The starting design is an antibody Fv directed at enhancing lycopene biosynthesis protein 1 from Enterobacteriaceae.

Target sequence: MNWEIKNMLVCPDSGTAYAVAASPGDLDIIVWYKGSYFLRPGNMLTTSDLGLFVNGRQRDIELISCFPYTNSLWLYFQVRTECPGNNNQLLTNCPCEARCLFPYCPYGVPHNTPCLVT

Starting design: VH: QVQLKESGPGLVAPSQSLSITCTVSGFSLAYRSVSWIRQPPGKGLEWLGVIYMNGYKEYNSAFLSRLSISKDNSKSQVFLKMNSLQTDDTAIYYCVRTFGNALDVWGAGTTVTVSS VL: DVLMTQTPLSLPVSLGDQASISCRSSQSLDIFEEFTLLEWYLQKPGQSPQLLIYKVSNRFSGVPDRFSGSGSGTDFTLKINRVEAEDLGLYYCFQSTLSPFTFGGGTKLEIK

Backbone model:
């Protein structure tokens, strides 16, 4: 099953992420997941018996749940995930306000001083 | 240090409009949302609305027709406008920074009295 | 709109007592596990409210461990183990799970 990733969000206070995945036949889903790899717009996600593949490479992604896509559900997650990278902002550093559980920023910017759990 | 300061008119006549400015310091409005809360004298807290980092807004349904929230990130200011004031709109008005939608840093509040 | 009902309205205690405050929502707040956004606030006399508990059970920074939150669905509880004089005031629950966000009516914790 092949899915094109259309959008992404990260949730810093839980260390989980969301993506919009599109399939042939116009059925979009929201994927809620965790792991060390973050799905990005333009990625091709393939499901198989051997695991999850992104652009032909197996990646550490654990699916938590999936939801039917609606604009209102995506907006619900968007406004409740407090990361500036989710708003397409240019980041030179992460403004880290005490609740980012990602050891390395999913958007690839340096953390200001440790903003990991304690 | 994080601070929020409300500046409002104090006394307003009925049927007029209320404008309150919240000036923030110690954080950026690009990275945190701000809610407006009010407390009528001797009564409980009432959530009025929120403006999110990305500029999206949500309002208390009871105020939707007469309440407007806006911000100017470059000035570190959030604005509350409420039309058609009545005497029961007399309250202390707070602007409050969010923390995962929780209300972590409160302004001292500004008292608005609606009286003829 | 989600109605938040707090009980009791007034809770007289002696210092050192255990106190328990209930908050009930008119709808389940467990829509998405990650976003069960139920908070507790204390308003001391003459002060702005202060955050005590967020996401049902997490103590905010600087809040003593005698405060604990619990609950799920529609029923939520704040407990204070061994009430101190500085704990007296008005307690509010608040849900920010479903817009419009709503406060409970408040509980006054006061000396017997």

Numbering runs sequentially along each chain, not by an antibody scheme. Light-chain CDR-L1 lies against a target helix bearing Leu73, Tyr76, Phe77 and Arg80, and reaches the neighbouring strand and loop residues Cys11, Ser14, Thr16 and Trp32. Heavy-chain CDR-H2 covers target Leu75 and Val79, while CDR-H1 and CDR-H3 meet the stretch beyond the helix, including Glu82, Pro84 and Pro95. All structures and effects on binding here are computational predictions, not measurements. Each round mutates the parent sequence, meaning the best design so far.

Round 1 makes light-chain p.Glu34Asp in CDR-L1. The glutamate rests against target Cys11, Ser14 and Trp32 and hydrogen-bonds to Ser14, Thr16 and Trp32. When this mutation is applied, predicted contact with the target weakens sharply. The variant has no reliable modelled placement. Aspartate keeps the charge but is a methylene shorter, so reach probably matters as well as polarity.

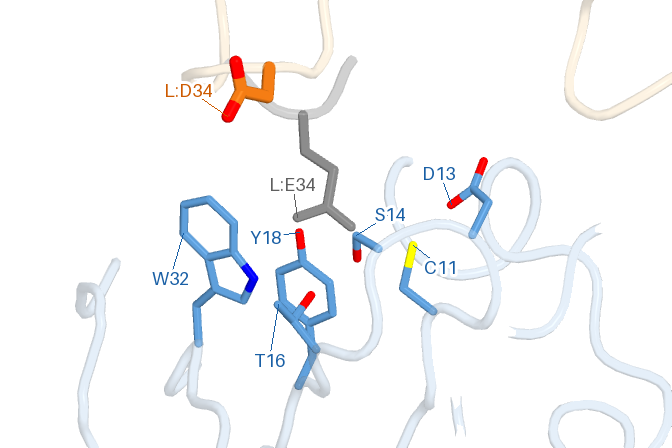
Light-chain p.Glu34Asp is overlaid on the parent pose near target Ser14, Thr16 and Trp32, with the old side chain gray, the new one orange and target residues blue. The close-ups each come from a single predicted structure, whose polar contacts are dashed; a bond that most other predictions lack is treated as absent in the text.

Round 2 tests light-chain p.Phe32Met in the same loop, where the ring nestles among target Phe67, Leu73, Tyr76 and Phe77. With this mutation, the binder is expected to bind much less strongly. No dependable pose emerges. Methionine is hydrophobic but flexible, and this largely aromatic patch may need a flat ring of the right size.

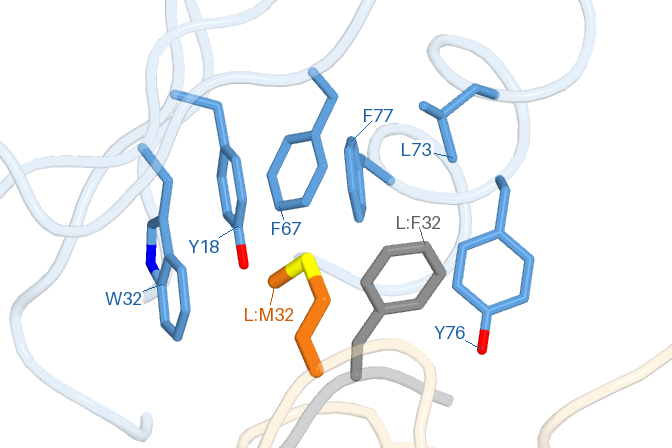
Light-chain p.Phe32Met is shown with target Phe67, Leu73, Tyr76 and Phe77.

Round 3 looks at light-chain p.Phe35Ile, replacing a CDR-L1 ring that lies against target Tyr76, Phe77 and Arg80. The predicted call is a large reduction in binding. The complex cannot be modelled with confidence. A shorter, branched side chain presumably cannot replace the broad face that phenylalanine offers to aromatic rings and arginine.

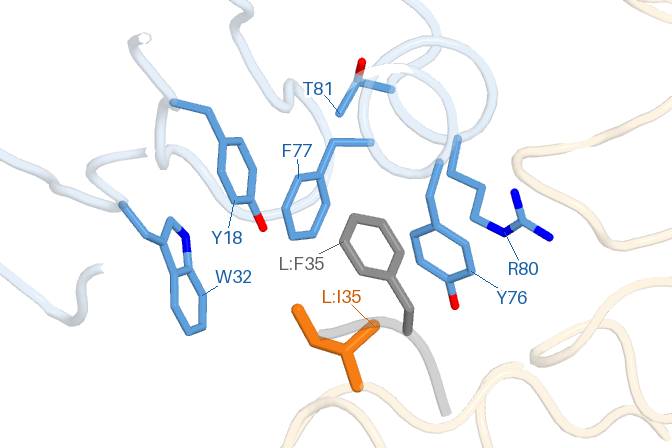
Light-chain p.Phe35Ile is overlaid on the parent pose beside target Tyr76, Phe77 and Arg80.

Round 4 combines light-chain p.Phe35Val + p.Phe101Trp. Phe35 has the same helix contacts, while Phe101 in CDR-L3 only grazes target Arg80. Within the binder, this pair greatly decreases predicted affinity. Again the pose is uncertain. Given round 3, losing the ring at position 35 could be explanation enough, and the tryptophan cannot be judged separately.

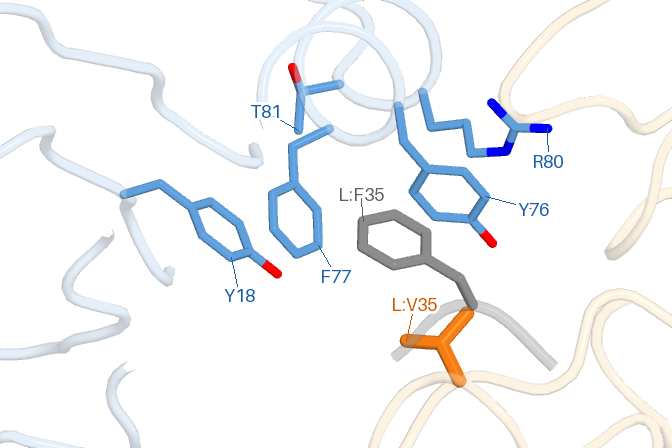
Light-chain p.Phe35Val is overlaid on the parent pose near target Tyr76, Phe77 and Arg80.

Round 5 makes heavy-chain p.Tyr31Phe in CDR-H1, where the tyrosine leans on target Pro84 and Pro95. When it is applied, contact with the target should persist essentially unchanged. Phenylalanine keeps both prolines and adds target Leu91, while heavy-chain Arg32 loses its hydrogen bond to the backbone of target Glu97. The hydroxyl seems dispensable on this nonpolar surface. The starting design remains the parent sequence.

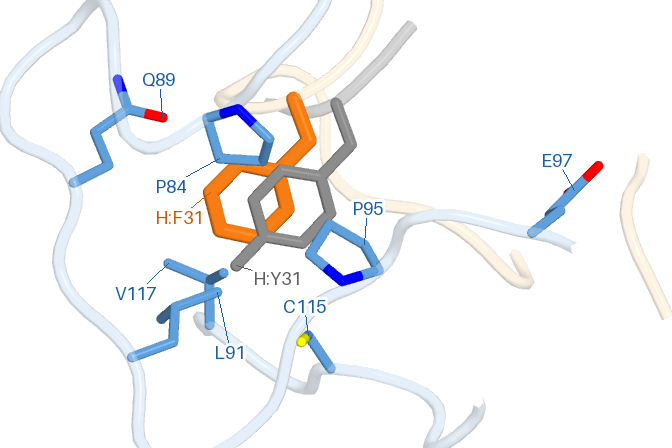
Heavy-chain p.Tyr31Phe is shown with target Pro84, Leu91 and Pro95.

Round 6 pairs heavy-chain p.Phe99Glu + p.Asp104Ala in CDR-H3. Phe99 rests against target Arg99, and Asp104 has no consistent partner on the target. With these mutations, the binder is predicted to bind more strongly, and both enter the parent sequence.

Glu99 merely brushes target Glu82, and Ala104 makes no lasting contact. The gains lie elsewhere: heavy-chain Asn101 settles against target Arg80 and hydrogen-bonds to its backbone, and light-chain Glu33 meets target Trp32. The loop may be seating differently, but neither mutation can take the credit alone.

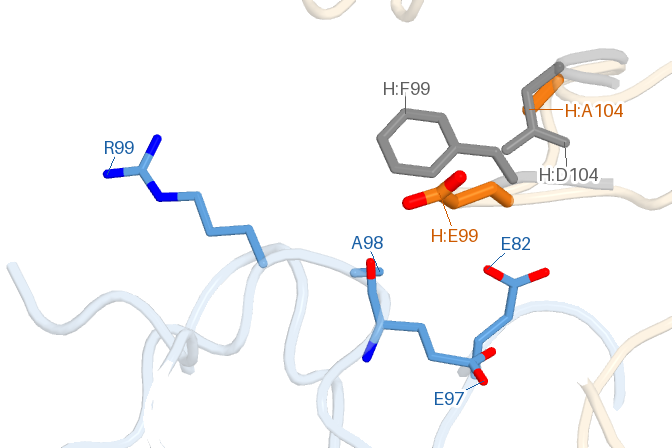
Heavy-chain p.Phe99Glu + p.Asp104Ala is shown with target Glu82, Glu97 and Arg99.

Round 7 looks at heavy-chain p.Tyr56Thr in CDR-H2, whose tyrosine covers target Leu75 and Val79. The predicted call is no appreciable effect on binding. Threonine retains both contacts, heavy-chain Asn54 reaches target Asn87, and heavy-chain Glu58 forms a salt bridge with target Arg80. A small side chain apparently suffices here, but the parent sequence keeps its tyrosine.

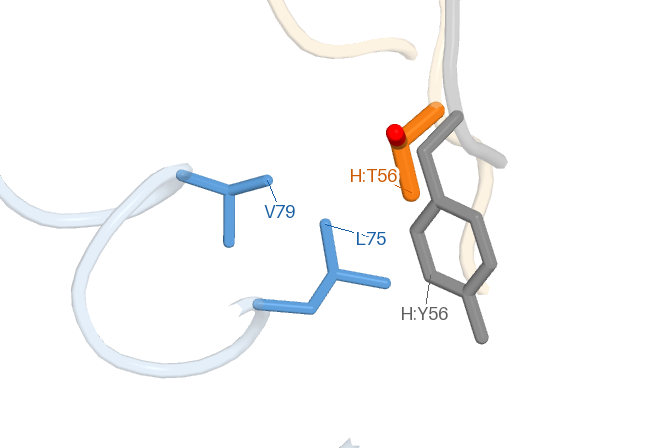
Heavy-chain p.Tyr56Thr is shown beside target Leu75 and Val79.

Round 8 makes heavy-chain p.Gly100His in CDR-H3, where the glycine backbone hydrogen-bonds to target Glu82. Within the binder, this change increases predicted affinity, and it joins the parent sequence.

Histidine gives up that bond but lies against target Asp13 and hydrogen-bonds to it. Heavy-chain Asn54 gains contact with target Asn87, while heavy-chain Asn101 loses its packing against target Arg80. A polar side chain able to donate hydrogen bonds plausibly suits the space near target Asp13 and Glu82, which glycine leaves unfilled.

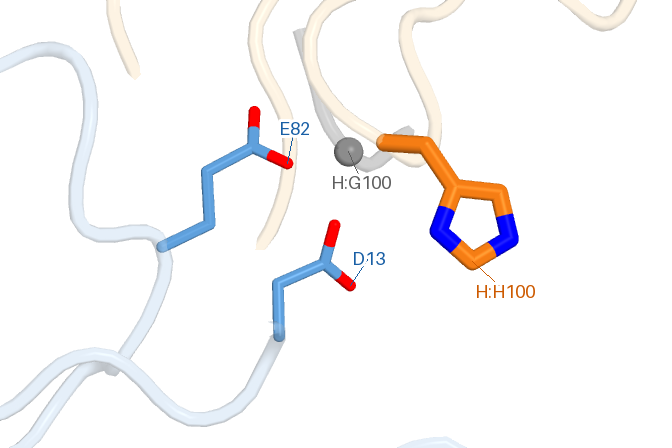
Heavy-chain p.Gly100His is shown with target Asp13 and Glu82.

Round 9 combines light-chain p.Thr97Val + p.Phe101Ile in CDR-L3. Thr97 hydrogen-bonds through its backbone to target Tyr76, and Phe101 skims target Arg80. When these are applied, contact with the target should stay about the same. Both interactions survive, as might be expected of a backbone bond and a marginal touch. Heavy-chain Glu99 gains packing with target Arg99 and light-chain Glu34 with target Tyr18, while light-chain Phe35 loses target Tyr76. Neither mutation is kept.

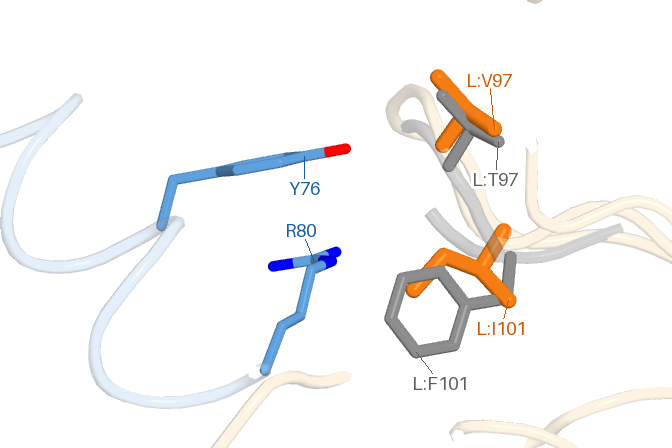
Light-chain p.Thr97Val + p.Phe101Ile is shown with target Tyr76 and Arg80.

Round 10 tests light-chain p.Phe32Trp + p.Leu37Trp in CDR-L1. Phe32 occupies the patch formed by target Phe67, Leu73, Tyr76 and Phe77, and Leu37 sits at the fringe of target Arg80. With this pair, the binder is expected to bind far less strongly.

The tryptophan at position 32 loses target Phe77, while the one at 37 hydrogen-bonds to target Tyr76. Despite some new packing elsewhere, light-chain Glu33 loses target Trp32, and light-chain Glu34 loses target Cys11 and its hydrogen bond to Ser14. The added bulk may displace the loop, though either mutation could be responsible.

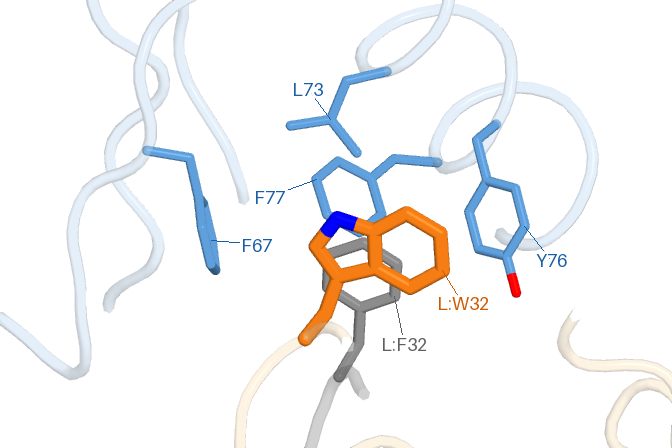
Light-chain p.Phe32Trp is shown among target Phe67, Leu73, Tyr76 and Phe77.

Round 11 looks at heavy-chain p.His100Arg + light-chain p.Phe60Ala. His100 engages target Asp13, while Phe60 in CDR-L2 has no regular target contact. The predicted call is little change in binding, and the parent sequence stands.

Arg100 restores the backbone bond to target Glu82 but approaches the like-charged target Arg99, and Ala60 stays uninvolved. Heavy-chain Asn101 regains its packing against target Arg80, while light-chain Lys55 loses its salt bridge to target Asp13. Gains and losses may cancel, suggesting that histidine's bond to Asp13 is not the only workable arrangement.

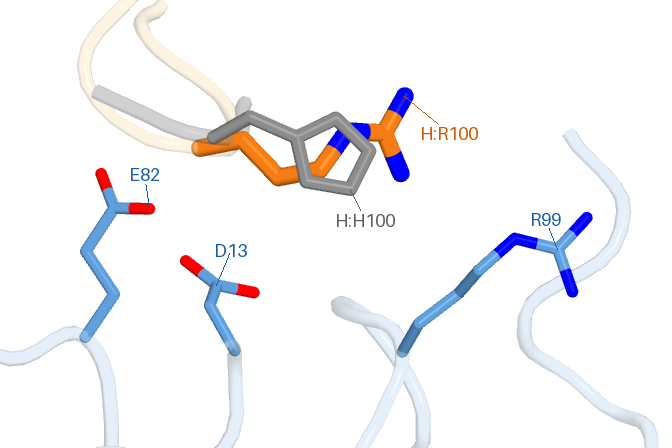
Heavy-chain p.His100Arg is shown with target Asp13, Glu82 and Arg99.

Round 12 pairs heavy-chain p.Ala30Ser + light-chain p.Phe35Asp. Ala30 in CDR-H1 lightly touches target Pro84 and Gln89, and Phe35 lies against target Tyr76, Phe77 and Arg80. Within the binder, these changes markedly decrease predicted affinity.

Ser30 brushes only target Gln89, and Asp35 only skims target Tyr18 and Tyr76. Light-chain Glu34 again loses target Cys11 and its bond to Ser14. Although the mutations are not separated, rounds 3 and 4 point to the missing ring, for which a small charged group is probably a poor substitute.

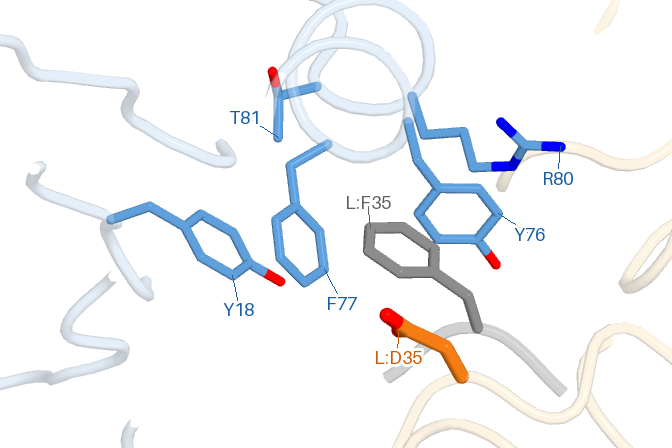
Light-chain p.Phe35Asp is shown with target Tyr18, Tyr76, Phe77 and Arg80.

Round 13 makes heavy-chain p.Asn101Trp + light-chain p.Glu34Tyr. Asn101 in CDR-H3 hydrogen-bonds to the backbone of target Arg80. Glu34 touches target Cys11, Ser14 and Trp32, and in this parent hydrogen-bonds to Ser14, Thr16 and Tyr18. When the pair is applied, contact with the target should weaken substantially.

Trp101 keeps its bond and spreads over target Cys11, Asp13 and Arg80, but Tyr34 only rests against target Ser14 and Trp32, without hydrogen bonds. Target Asp13 also loses its packing with heavy-chain His100 and its salt bridge with light-chain Lys55. Loss of the glutamate's network would fit round 1, though crowding by the tryptophan may contribute.

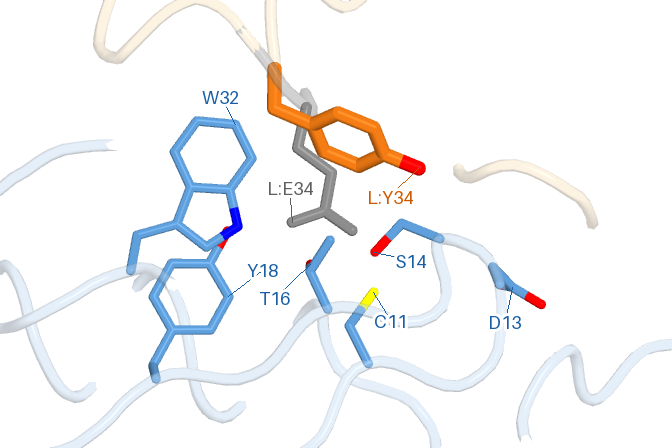
Light-chain p.Glu34Tyr is shown with target Cys11, Ser14, Thr16, Tyr18 and Trp32.

Round 14 tests heavy-chain p.Ser33Tyr in CDR-H1, where serine makes glancing contact with target Glu82. With this mutation, the binder is predicted to bind about as strongly. Tyrosine lies more fully against Glu82, while light-chain Glu34 loses its packing with target Ser14. There seems to be room for a ring but no net benefit, so serine stays.

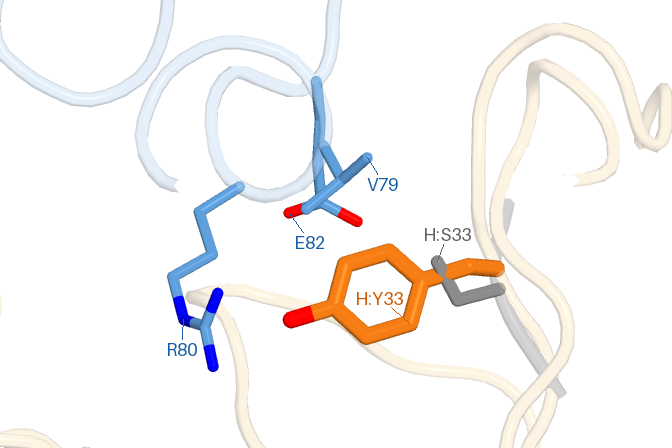
Heavy-chain p.Ser33Tyr is shown with target Val79, Arg80 and Glu82.

Round 15 looks at heavy-chain p.Tyr52Leu in CDR-H2, where the tyrosine presses against target Val79. The predicted call is a steep reduction in binding. No trustworthy pose is obtained. The modest original contact does not explain so large an effect; perhaps the ring also supports the surrounding binder loops.

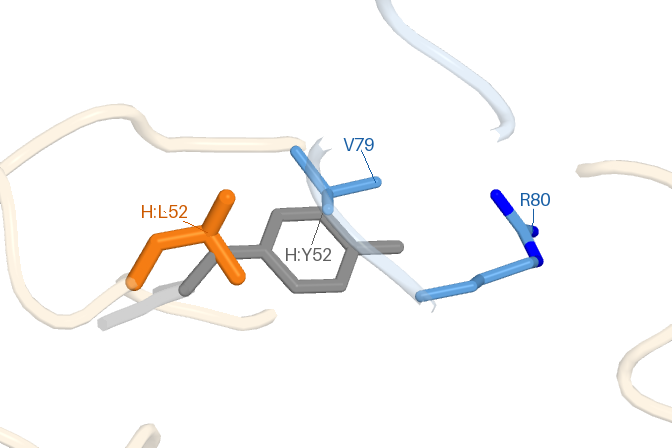
Heavy-chain p.Tyr52Leu is overlaid on the parent pose near target Val79 and Arg80.

The best design overall comes from round 8 and carries heavy-chain p.Phe99Glu + p.Gly100His + p.Asp104Ala, all in CDR-H3. Its interface is modelled confidently, and its predicted binding is far better than that of the start.

Final design: VH: QVQLKESGPGLVAPSQSLSITCTVSGFSLAYRSVSWIRQPPGKGLEWLGVIYMNGYKEYNSAFLSRLSISKDNSKSQVFLKMNSLQTDDTAIYYCVRTEHNALAVWGAGTTVTVSS VL: DVLMTQTPLSLPVSLGDQASISCRSSQSLDIFEEFTLLEWYLQKPGQSPQLLIYKVSNRFSGVPDRFSGSGSGTDFTLKINRVEAEDLGLYYCFQSTLSPFTFGGGTKLEIK

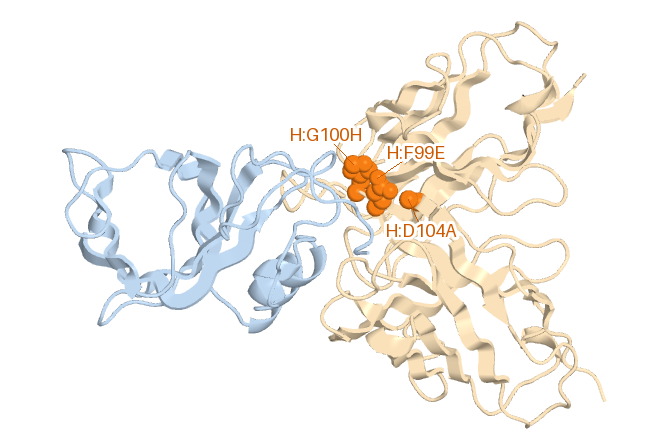
The whole final complex is shown with the target pale blue, the binder pale orange and side chains that differ from the start as orange spheres.

For this target, the predictions favor an intact light-chain CDR-L1: phenylalanines at 32 and 35 against the helix face around target Tyr76 and Phe77, and a glutamate at 34 long enough to hydrogen-bond with target Ser14, Thr16 and Tyr18. They also favor keeping heavy-chain Tyr52 against target Val79.

The predicted gains lie in heavy-chain CDR-H3, with Glu99 and Ala104 taken together and a polar side chain, such as histidine, at 100 near target Asp13. Heavy-chain positions 31, 33 and 56 and light-chain positions 97 and 101 appear to tolerate some variation. The changes to avoid are shortening light-chain Glu34, removing the rings at light-chain 32 and 35 or heavy-chain 52, and, less certainly, crowding CDR-L1 with bulkier aromatics.